# Replacements in an antibody Fv designed against a helix-turn-helix regulator

The target is a helix-turn-helix transcriptional regulator from Liquorilactobacillus.

Target sequence: MNDIKDNEKFDIASARVKAKLTQEQMSKRLGMSKRTYIKYEKGENFLRIDKAWKLAEICNIPFDRIIFFKGYYTSSVVKEPVTE

Starting Fv, with heavy (HC) and light (LC) chains each numbered sequentially: VH: QVQLVQSGAEVKKPGSSVKVSCKASGGDLSNSGIGWVRQAPGQGLEWVGSVLTFAGKANYARKFQGRVTITADKSSNIAYMELTSLRFEDTAVYYCARTVFIYSVSIGGRFYPVMDVWGQGTTVTVSS VL: QSALTQPPSASGSPGQSVTISCTGTYNDVRYINVISWYQQHAGKVPKLMIFEVSKRPSGVPDRFSGSKSGNTASLTVSGLQAEDEADYYCSSAPGVLGPVVFGGGTKLTVL

A model of the two together, with the target as the first chain:
Amino acid sequence: MNDIKDNEKFDIASARVKAKLTQEQMSKRLGMSKRTYIKYEKGENFLRIDKAWKLAEICNIPFDRIIFFKGYYTSSVVKEPVTE
Amino acid sequence: QVQLVQSGAEVKKPGSSVKVSCKASGGDLSNSGIGWVRQAPGQGLEWVGSVLTFAGKANYARKFQGRVTITADKSSNIAYMELTSLRFEDTAVYYCARTVFIYSVSIGGRFYPVMDVWGQGTTVTVSS
Amino acid sequence: QSALTQPPSASGSPGQSVTISCTGTYNDVRYINVISWYQQHAGKVPKLMIFEVSKRPSGVPDRFSGSKSGNTASLTVSGLQAEDEADYYCSSAPGVLGPVVFGGGTKLTVL
């Protein structure tokens, strides 16, 4: 079991780094190009839930502990990303 | 547009099992879930359980844990709910509902399920 | 057991506004932040009317609106019409695998 505290949250990038994977390695495991994957880490595109679920499994992080949309991961405020 | 068609009505004896099917047409379930909700005569809606079709993971209401199995077959676009050790109080209409997942800041930046398309319902009657 | 409490009934005359409440009995406000509302006419299947407290799916008239205050979500039906007579259920599920909770339902009668 990974050393994950009950309320610890990750964004996509920090989840990958905790799993000790490069962007190239993660993109390959998710079945996409590195360029496409990087857009998800930057919040430029939105992961489909099947890919988001697979990312959590690859990282061995509970799905509910990952924030999949960048742009509101400050220490004090979580804001909804622009999805529409 | 996705439509859900459920198997026909069932009359069962106490102690037996029922398996209800829910077939999606007009789309696939590859990035959706299927939730199962029942409604006893004159009563409200009660969640039975759900399955994530893309992961094959299911979760059940505590009251049904151990008696219900919910599965999905992505290749055929059919989900199933099997309820065992039937009792008279299991008499109800059983709905399947397609679940879409919406990202919400309001719950800490997580996905949550919404049941946007409902099947026609399957009446299960448990009588001796 | 339901973590969401609704009044069993509500009524109003055509053209009036009616508000149906949905109060969390659970001490977890995350349930209230993702409330959905379903309409069910007698003998029919439920229909999603509101999600995430106040968002309307395409095709739902804007006379159906949602709000929250504290641990209570509200569905307001303005300009009541005869076809609004139905049962209304609030629901919440803060995770992708639930648990999904429904309120007990409110029977709305149009007088």
């Amino acid at each position: 079991m990974n050393d994950i505290k009950d309320n610890e949250k990750f964004d996509i990038a920090s989840a990958r780094v905790k799993a000790k994977l490069t962007q190239e390695q993660m993109s390959k495991r998710l079945g996409m190009s590195k360029r496409t994957y990087i857009k998800y880490e930057k919040g430029e595109n939105f992961l489909r839930i099947d890919k988001a679920w697979k990312l959590a499994e690859i990282c061995n992080i509970p799905f509910d502990r990952i924030i999949f949309f960048k742009g509101y991961y400050t220490s004090s405020v979580v804001k909804e990303p622009v999805t529409e | 547009q996705v439509q859900l068609v459920q198997s026909g009505a069932e009359v069962k004896k106490p102690g037996s099992s029922v398996k209800v099917s829910c077939k999606a047409s007009g789309g696939d379930l590859s990035n959706s879930g299927i939730g199962w909700v029942r409604q006893a005569p004159g009563q409200g809606l009660e969640w039975v359980g759900s399955v994530l079709t893309f992961a094959g993971k299911a979760n059940y209401a505590r009251k049904f844990q151990g008696r219900v199995t919910i599965t999905a077959d992505k290749s055929s676009n059919i989900a199933y709910m099997e309820l065992t050790s039937l009792r008279f109080e299991d008499t109800a209409v059983y709905y399947c509902a397609r679940t879409v997942f919406i990202y919400s800041v309001s719950i800490g930046g997580r996905f949550y399920p919404v049941m946007d398309v409902w099947g026609q319902g399957t009446t299960v009657t448990v009588s001796s | 057991q339901s973590a969401l409490t609704q009044p069993p009934s509500a009524s109003g005359s055509p053209g009036q506004s009616v508000t149906i409440s949905c109060t969390g009995t659970y001490n977890d406000v995350r349930y209230i932040n993702v409330i959905s509302w379903y309409q069910q006419h007698a003998g029919k299947v439920p229909k999603l009317m509101i999600f995430e407290v106040s968002k309307r799916p395409s095709g739902v008239p804007d006379r159906f609106s949602g709000s929250k205050s504290g641990n209570t979500a509200s569905l307001t039906v303005s300009g009541l019409q005869a076809e609004d007579e139905a049962d209304y259920y609030c629901s919440s599920a803060p995770g992708v695998l639930g648990p999904v909770v429904f309120g007990g339902g409110t029977k709305l009668t149009v007088l």

All structures and binding effects come from predicted complexes and their scoring, not from measurement.

## HC V105P/G108P

With HC V105P/G108P in CDR-H3, predicted binding is essentially unchanged. The pose shifts, and HC P105 rests against target Y72, whereas valine had no stable partner. HC position 108 stays peripheral, brushing target I67. The starting design remains the reference, the best design so far, on which each new mutant is built.

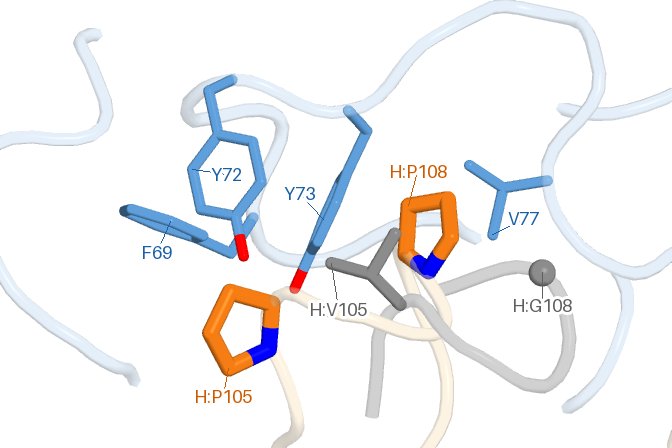
HC V105P/G108P near target F69 and Y72, with old side chains gray, new ones orange and target residues blue. Only one of the repeated predictions is pictured each time, with dashes for its possible hydrogen bonds; some don't hold up in repeat predictions, and the text doesn't count them.

## HC F101L and LC E52Q

HC F101L with LC E52Q is expected to hurt binding. In CDR-H3, leucine meets target I49 as phenylalanine did, though the pose moves; LC position 52 has no lasting contact either way. Leucine may fill the space less well than the ring, but the contacts do not settle this.

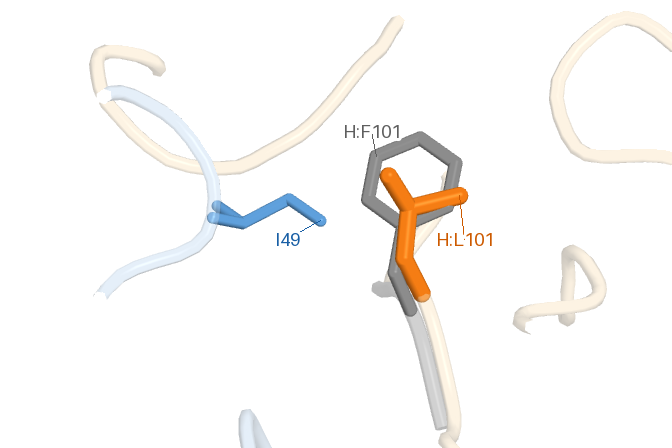
HC F101L beside target I49.

## HC F101V/V105R

The HC F101V/V105R mutant is expected to be a weaker binder. It cannot be placed reliably, so its contacts are unknown. Shrinking HC F101, which lay against target I49, is a plausible cause.

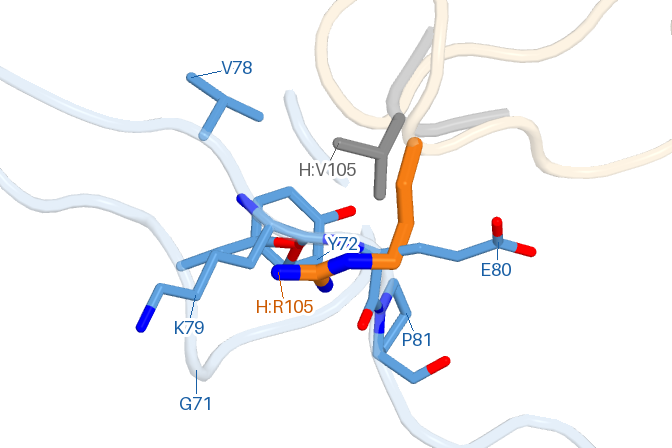
HC V105R laid onto the earlier pose, near target G71, Y72 and E80.

## HC V105R/R110Q and LC P57A

Predicted binding is improved by HC V105R/R110Q with LC P57A, and this mutant becomes the reference. In CDR-H3, HC R110 sat near the like charge of target K9. In a shifted pose, glutamine still touches target D64 and hydrogen-bonds to the backbone of D64 and I66, plausibly exchanging repulsion for polar pairing. HC R105 reaches target F69, while LC A57 has no stable contact. No replacement can be credited alone.

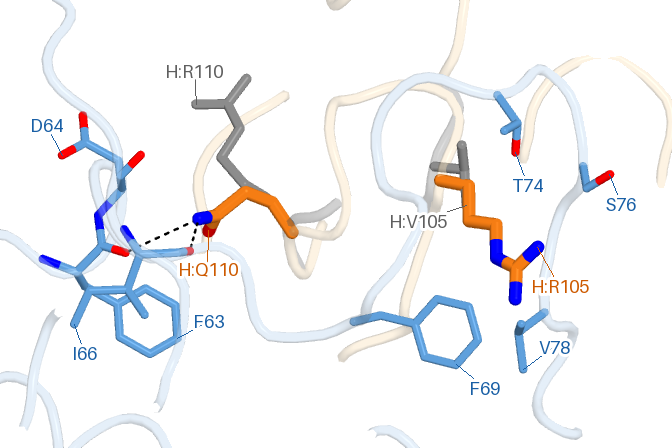
HC V105R/R110Q with target D64, I66 and F69.

## HC S106Y/F111T and LC F51R

HC S106Y/F111T with LC F51R is predicted to be tolerated, and the reference stands. HC F111 lay against target I49, A52, F63 and F68, whereas threonine only grazes I49 and F63. Neither HC Y106 nor the framework residue LC R51 engages the target. The pose shifts, and a new backbone hydrogen bond between HC G109 and target F69 may offset the lost packing.

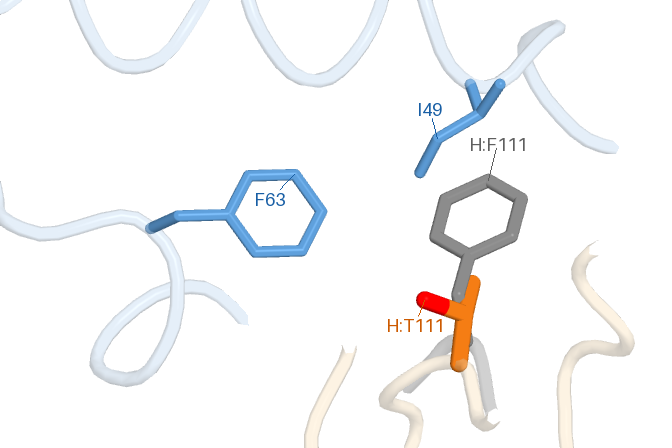
HC F111T beside target I49 and F63.

## HC R105P/S106M and LC F51E

Combining HC R105P/S106M with LC F51E leaves predicted binding about the same, so they are not kept. As the pose moves, HC position 105 gives up target F69 and HC M106 settles against target S76, perhaps an even exchange. LC E51 finds no partner.

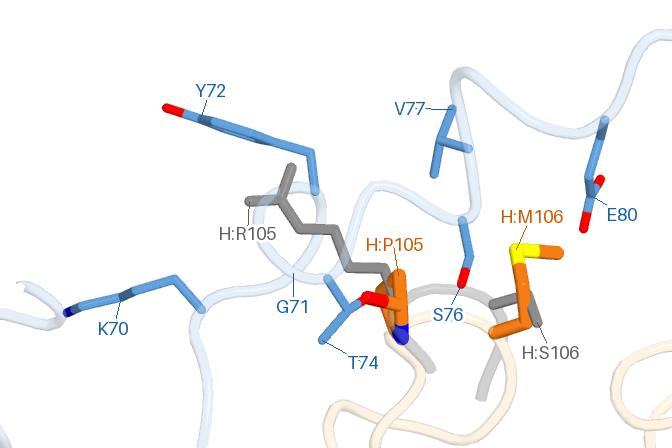
HC R105P/S106M near target Y72, T74 and S76.

## HC G108F/G109L

By the score, HC G108F/G109L is level with the reference, which is retained. Neither bulky side chain holds a contact, and the backbone bond from HC G109 to target F68 disappears. In the altered pose, HC Q110 trades packing against target D64 for I67 and F68 and bonds to the F68 backbone, possibly compensating.

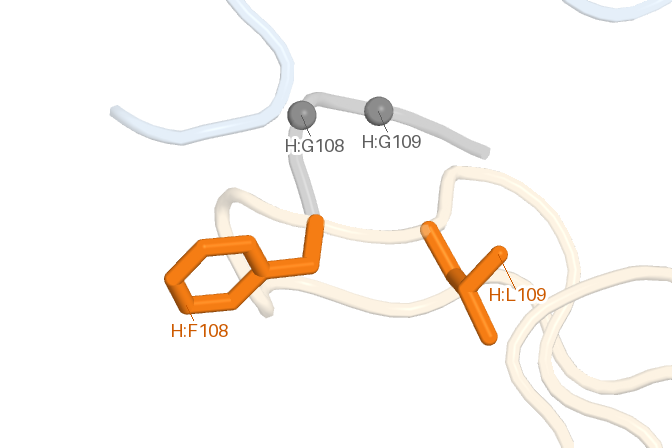
HC G108F/G109L, with no target residue close enough to draw.

## HC L52W/Q110Y

HC L52W/Q110Y is predicted to be severely damaging. In the reference, HC L52 in CDR-H2 leans on target W53, and HC Q110 bonds to the target backbone. Larger aromatic groups may not fit, but the mutant yields no trustworthy pose in which to check.

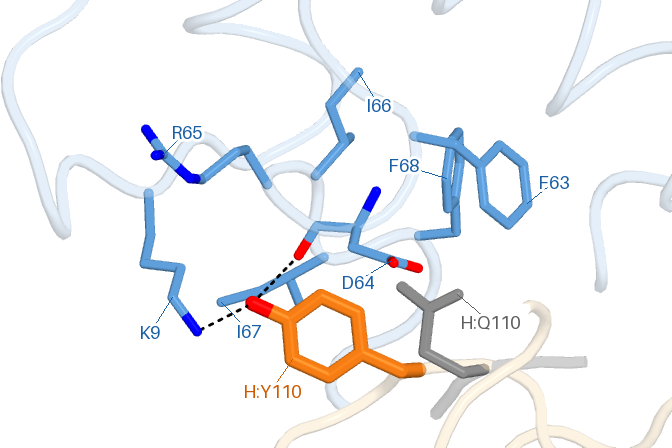
HC Q110Y near target K9, D64 and I66.

## HC R105L and LC A93G

HC R105L with LC A93G is superior by the score, and both are carried forward. Where arginine lay against target F69, leucine also covers K70 and G71, and HC G109 gains a backbone bond to target F69. A compact nonpolar side chain seems to suit this target loop, although LC G93 in CDR-L3, which lacks stable contacts, could act indirectly.

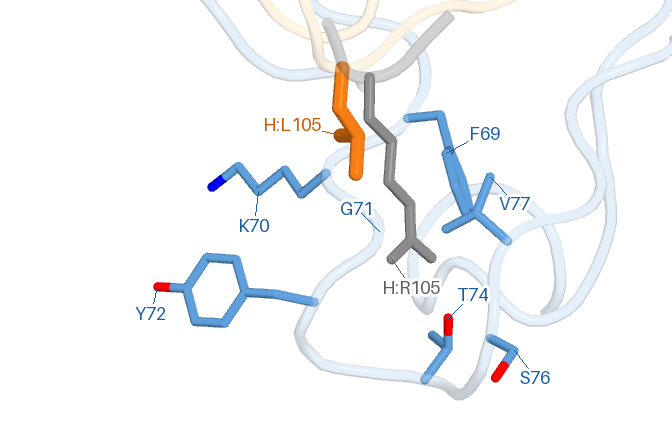
HC R105L alongside target F69, K70 and G71.

## HC S30G/G109S/Q110Y

Predicted binding is reduced for HC S30G/G109S/Q110Y. The pose shifts: HC position 109 loses its bonds to the backbone of target F68 and F69, and HC position 110 loses those to D64 and I66. HC position 30 in CDR-H1 stays marginal. HC Y103 picks up bonds to the target F68 and F69 backbone, apparently too little to compensate.

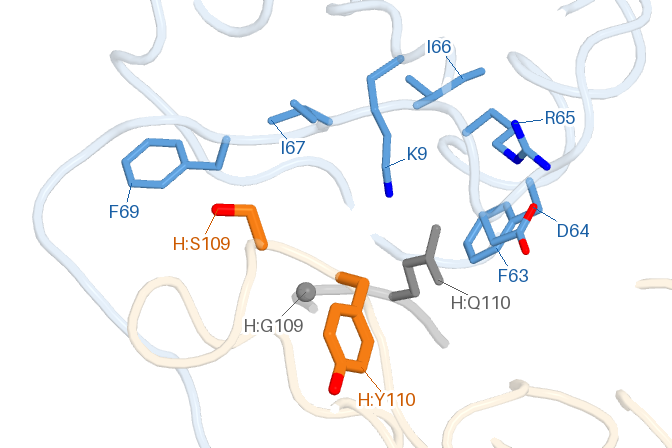
HC G109S/Q110Y near target D64, I66, I67 and F69.

## HC N31D/Y103R

HC N31D/Y103R is predicted to be advantageous and gives the new reference. In CDR-H1, asparagine already touched target R48; aspartate adds a salt bridge, a likely benefit. In CDR-H3, HC R103 keeps tyrosine's contacts with target F46 and F69 but loses F68 and a bond to the L47 backbone. Arginine can pair well with aromatic rings, though its contribution is not isolated.

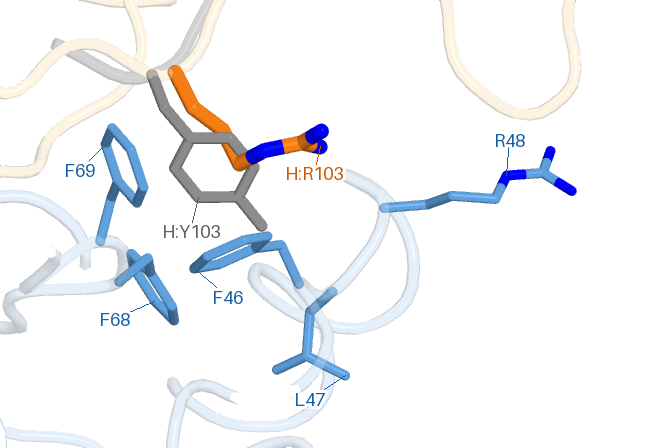
HC Y103R among target F46, L47, F68 and F69.

## HC Q110K and LC V96I

The mutant carrying HC Q110K and LC V96I is inferior by the score. Glutamine rested against target D64; lysine bonds to that residue's backbone but returns a positive charge to the vicinity of target K9. In CDR-L3, LC I96 adds target W53 to its contacts with I49 and F63. Repulsion may outweigh these gains.

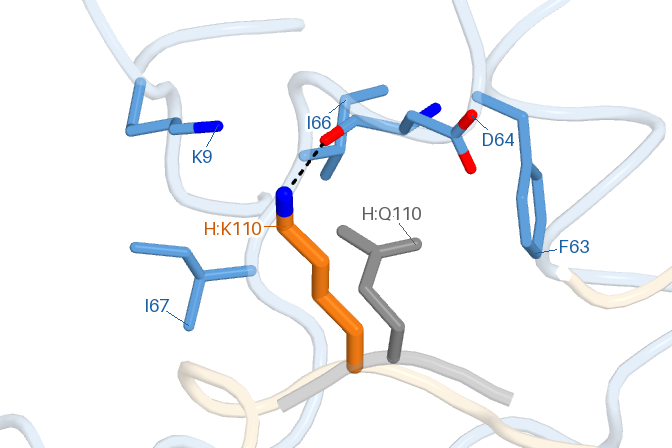
HC Q110K near target K9 and D64.

## HC D31E/D116Q

HC D31E/D116Q is expected to help binding, and both replacements enter the reference. In a shifted pose, glutamate keeps the salt bridge to target R48 but approaches the like-charged target D50. HC position 116 in CDR-H3 has no stable contact before or after. The contacts leave the gain unexplained, though glutamate's longer reach might matter.

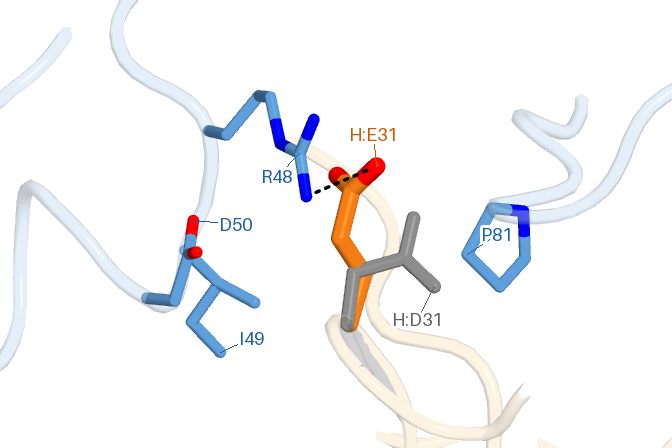
HC D31E beside target R48 and D50.

## HC F101M/Q110V

With HC F101M/Q110V, predicted binding is sharply reduced. The pose moves, and methionine still meets target I49. Valine, whose side chain cannot hydrogen-bond, loses glutamine's hold on target D64 and the I66 backbone and merely brushes F69. That loss, the missing ring at HC position 101, or both may be responsible.

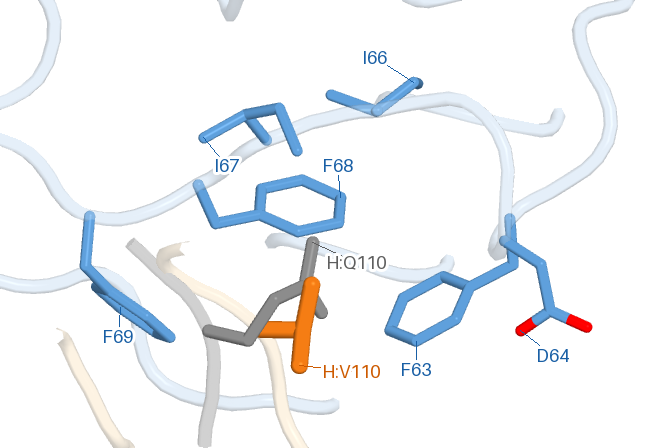
HC Q110V near target D64, I66 and F69.

## HC S30N/F54T

The HC S30N/F54T mutant is expected to be a much weaker binder. HC F54 in CDR-H2 spanned target I49, D50 and W53, but in the shifted pose threonine reaches only D50. HC N30 lacks serine's hydrogen bond to target R48, and HC G109 loses its bond to target F69. A new contact between LC V96 and target W53 seemingly cannot replace the lost ring and bonds.

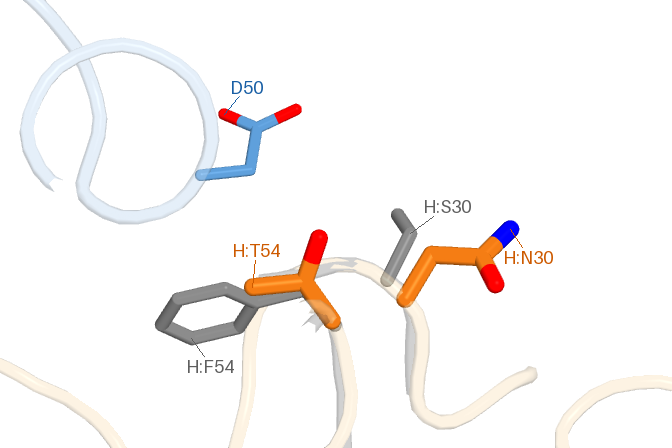
HC S30N/F54T beside target D50.

## HC E31D/R103Y

HC E31D/R103Y, which restores earlier residues, is far inferior by the score. Aspartate here only grazes target R48 and forms no salt bridge, although it did so before, suggesting that the bridge depends on its surroundings. Tyrosine regains target F68 and HC I102 meets target P81, but HC L105 loses target K70 and G71. Either replacement could drive the decline.

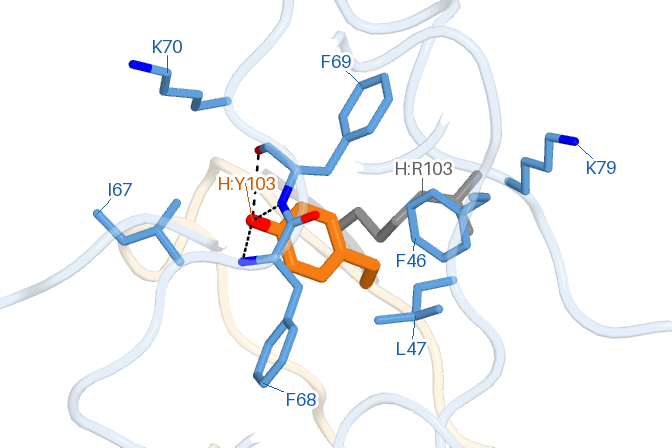
HC R103Y among target F46, F68 and F69.

## HC S32D/G109E

HC S32D/G109E is predicted to be damaging and is not kept. Previously unengaged, HC position 32 now forms a salt bridge with target K79. HC E109 lies against target I67 and F69, keeping the backbone bond to F68 but not to F69. HC Q110 moves from target D64 to F63 and F68, and HC L105 loses target K70. Disturbing CDR-H3 may cost more than the bridge returns.

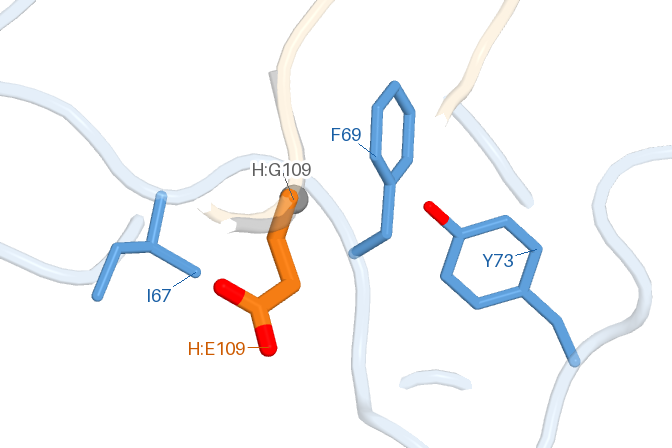
HC G109E near target I67, F69 and Y73.

## HC N31E/Y103R/V105L/R110Q/D116Q and LC P57A/A93G

The best design overall is the reference established by HC D31E/D116Q. It is expected to be a much stronger binder than the starting Fv, and its interface is modelled with confidence.

Final sequence: VH: QVQLVQSGAEVKKPGSSVKVSCKASGGDLSESGIGWVRQAPGQGLEWVGSVLTFAGKANYARKFQGRVTITADKSSNIAYMELTSLRFEDTAVYYCARTVFIRSLSIGGQFYPVMQVWGQGTTVTVSS VL: QSALTQPPSASGSPGQSVTISCTGTYNDVRYINVISWYQQHAGKVPKLMIFEVSKRASGVPDRFSGSKSGNTASLTVSGLQAEDEADYYCSSGPGVLGPVVFGGGTKLTVL

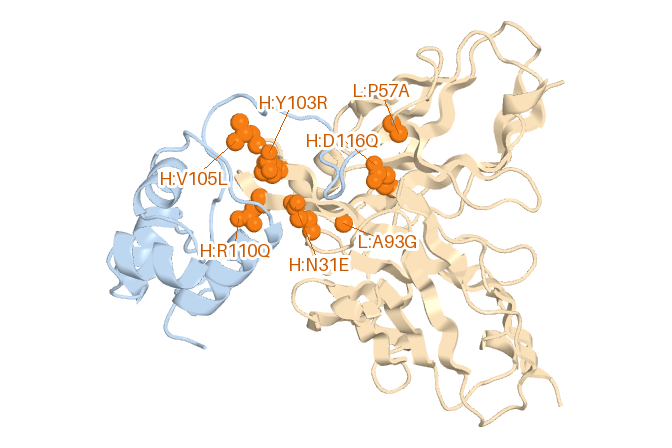
The final complex, with the target pale blue, the binder pale orange and side chains that differ from the start as orange spheres.

Because replacements came in groups, the preferences at single positions are inferences. The predictions favor nonpolar cover for target I49, W53 and F63, supplied by HC L52, F54, A55, F101 and F111 and by LC V96. Phenylalanine appears preferable at HC positions 54 and 101, whereas threonine is tolerated at 111 in one combination.

Along the target stretch from D64 to Y72, they favor leucine at HC position 105, glycine at 109 for backbone pairing, and a neutral hydrogen-bonding glutamine at 110. Arginine at HC position 103 suits target F46 and F69, while target R48 is best met by HC S30 and the acidic HC E31.

The predictions argue against a positive charge near target K9, tyrosine or valine at HC position 110, removing the rings of HC F54 or F101, and adding contacts elsewhere at the expense of CDR-H3's bonds to the target backbone.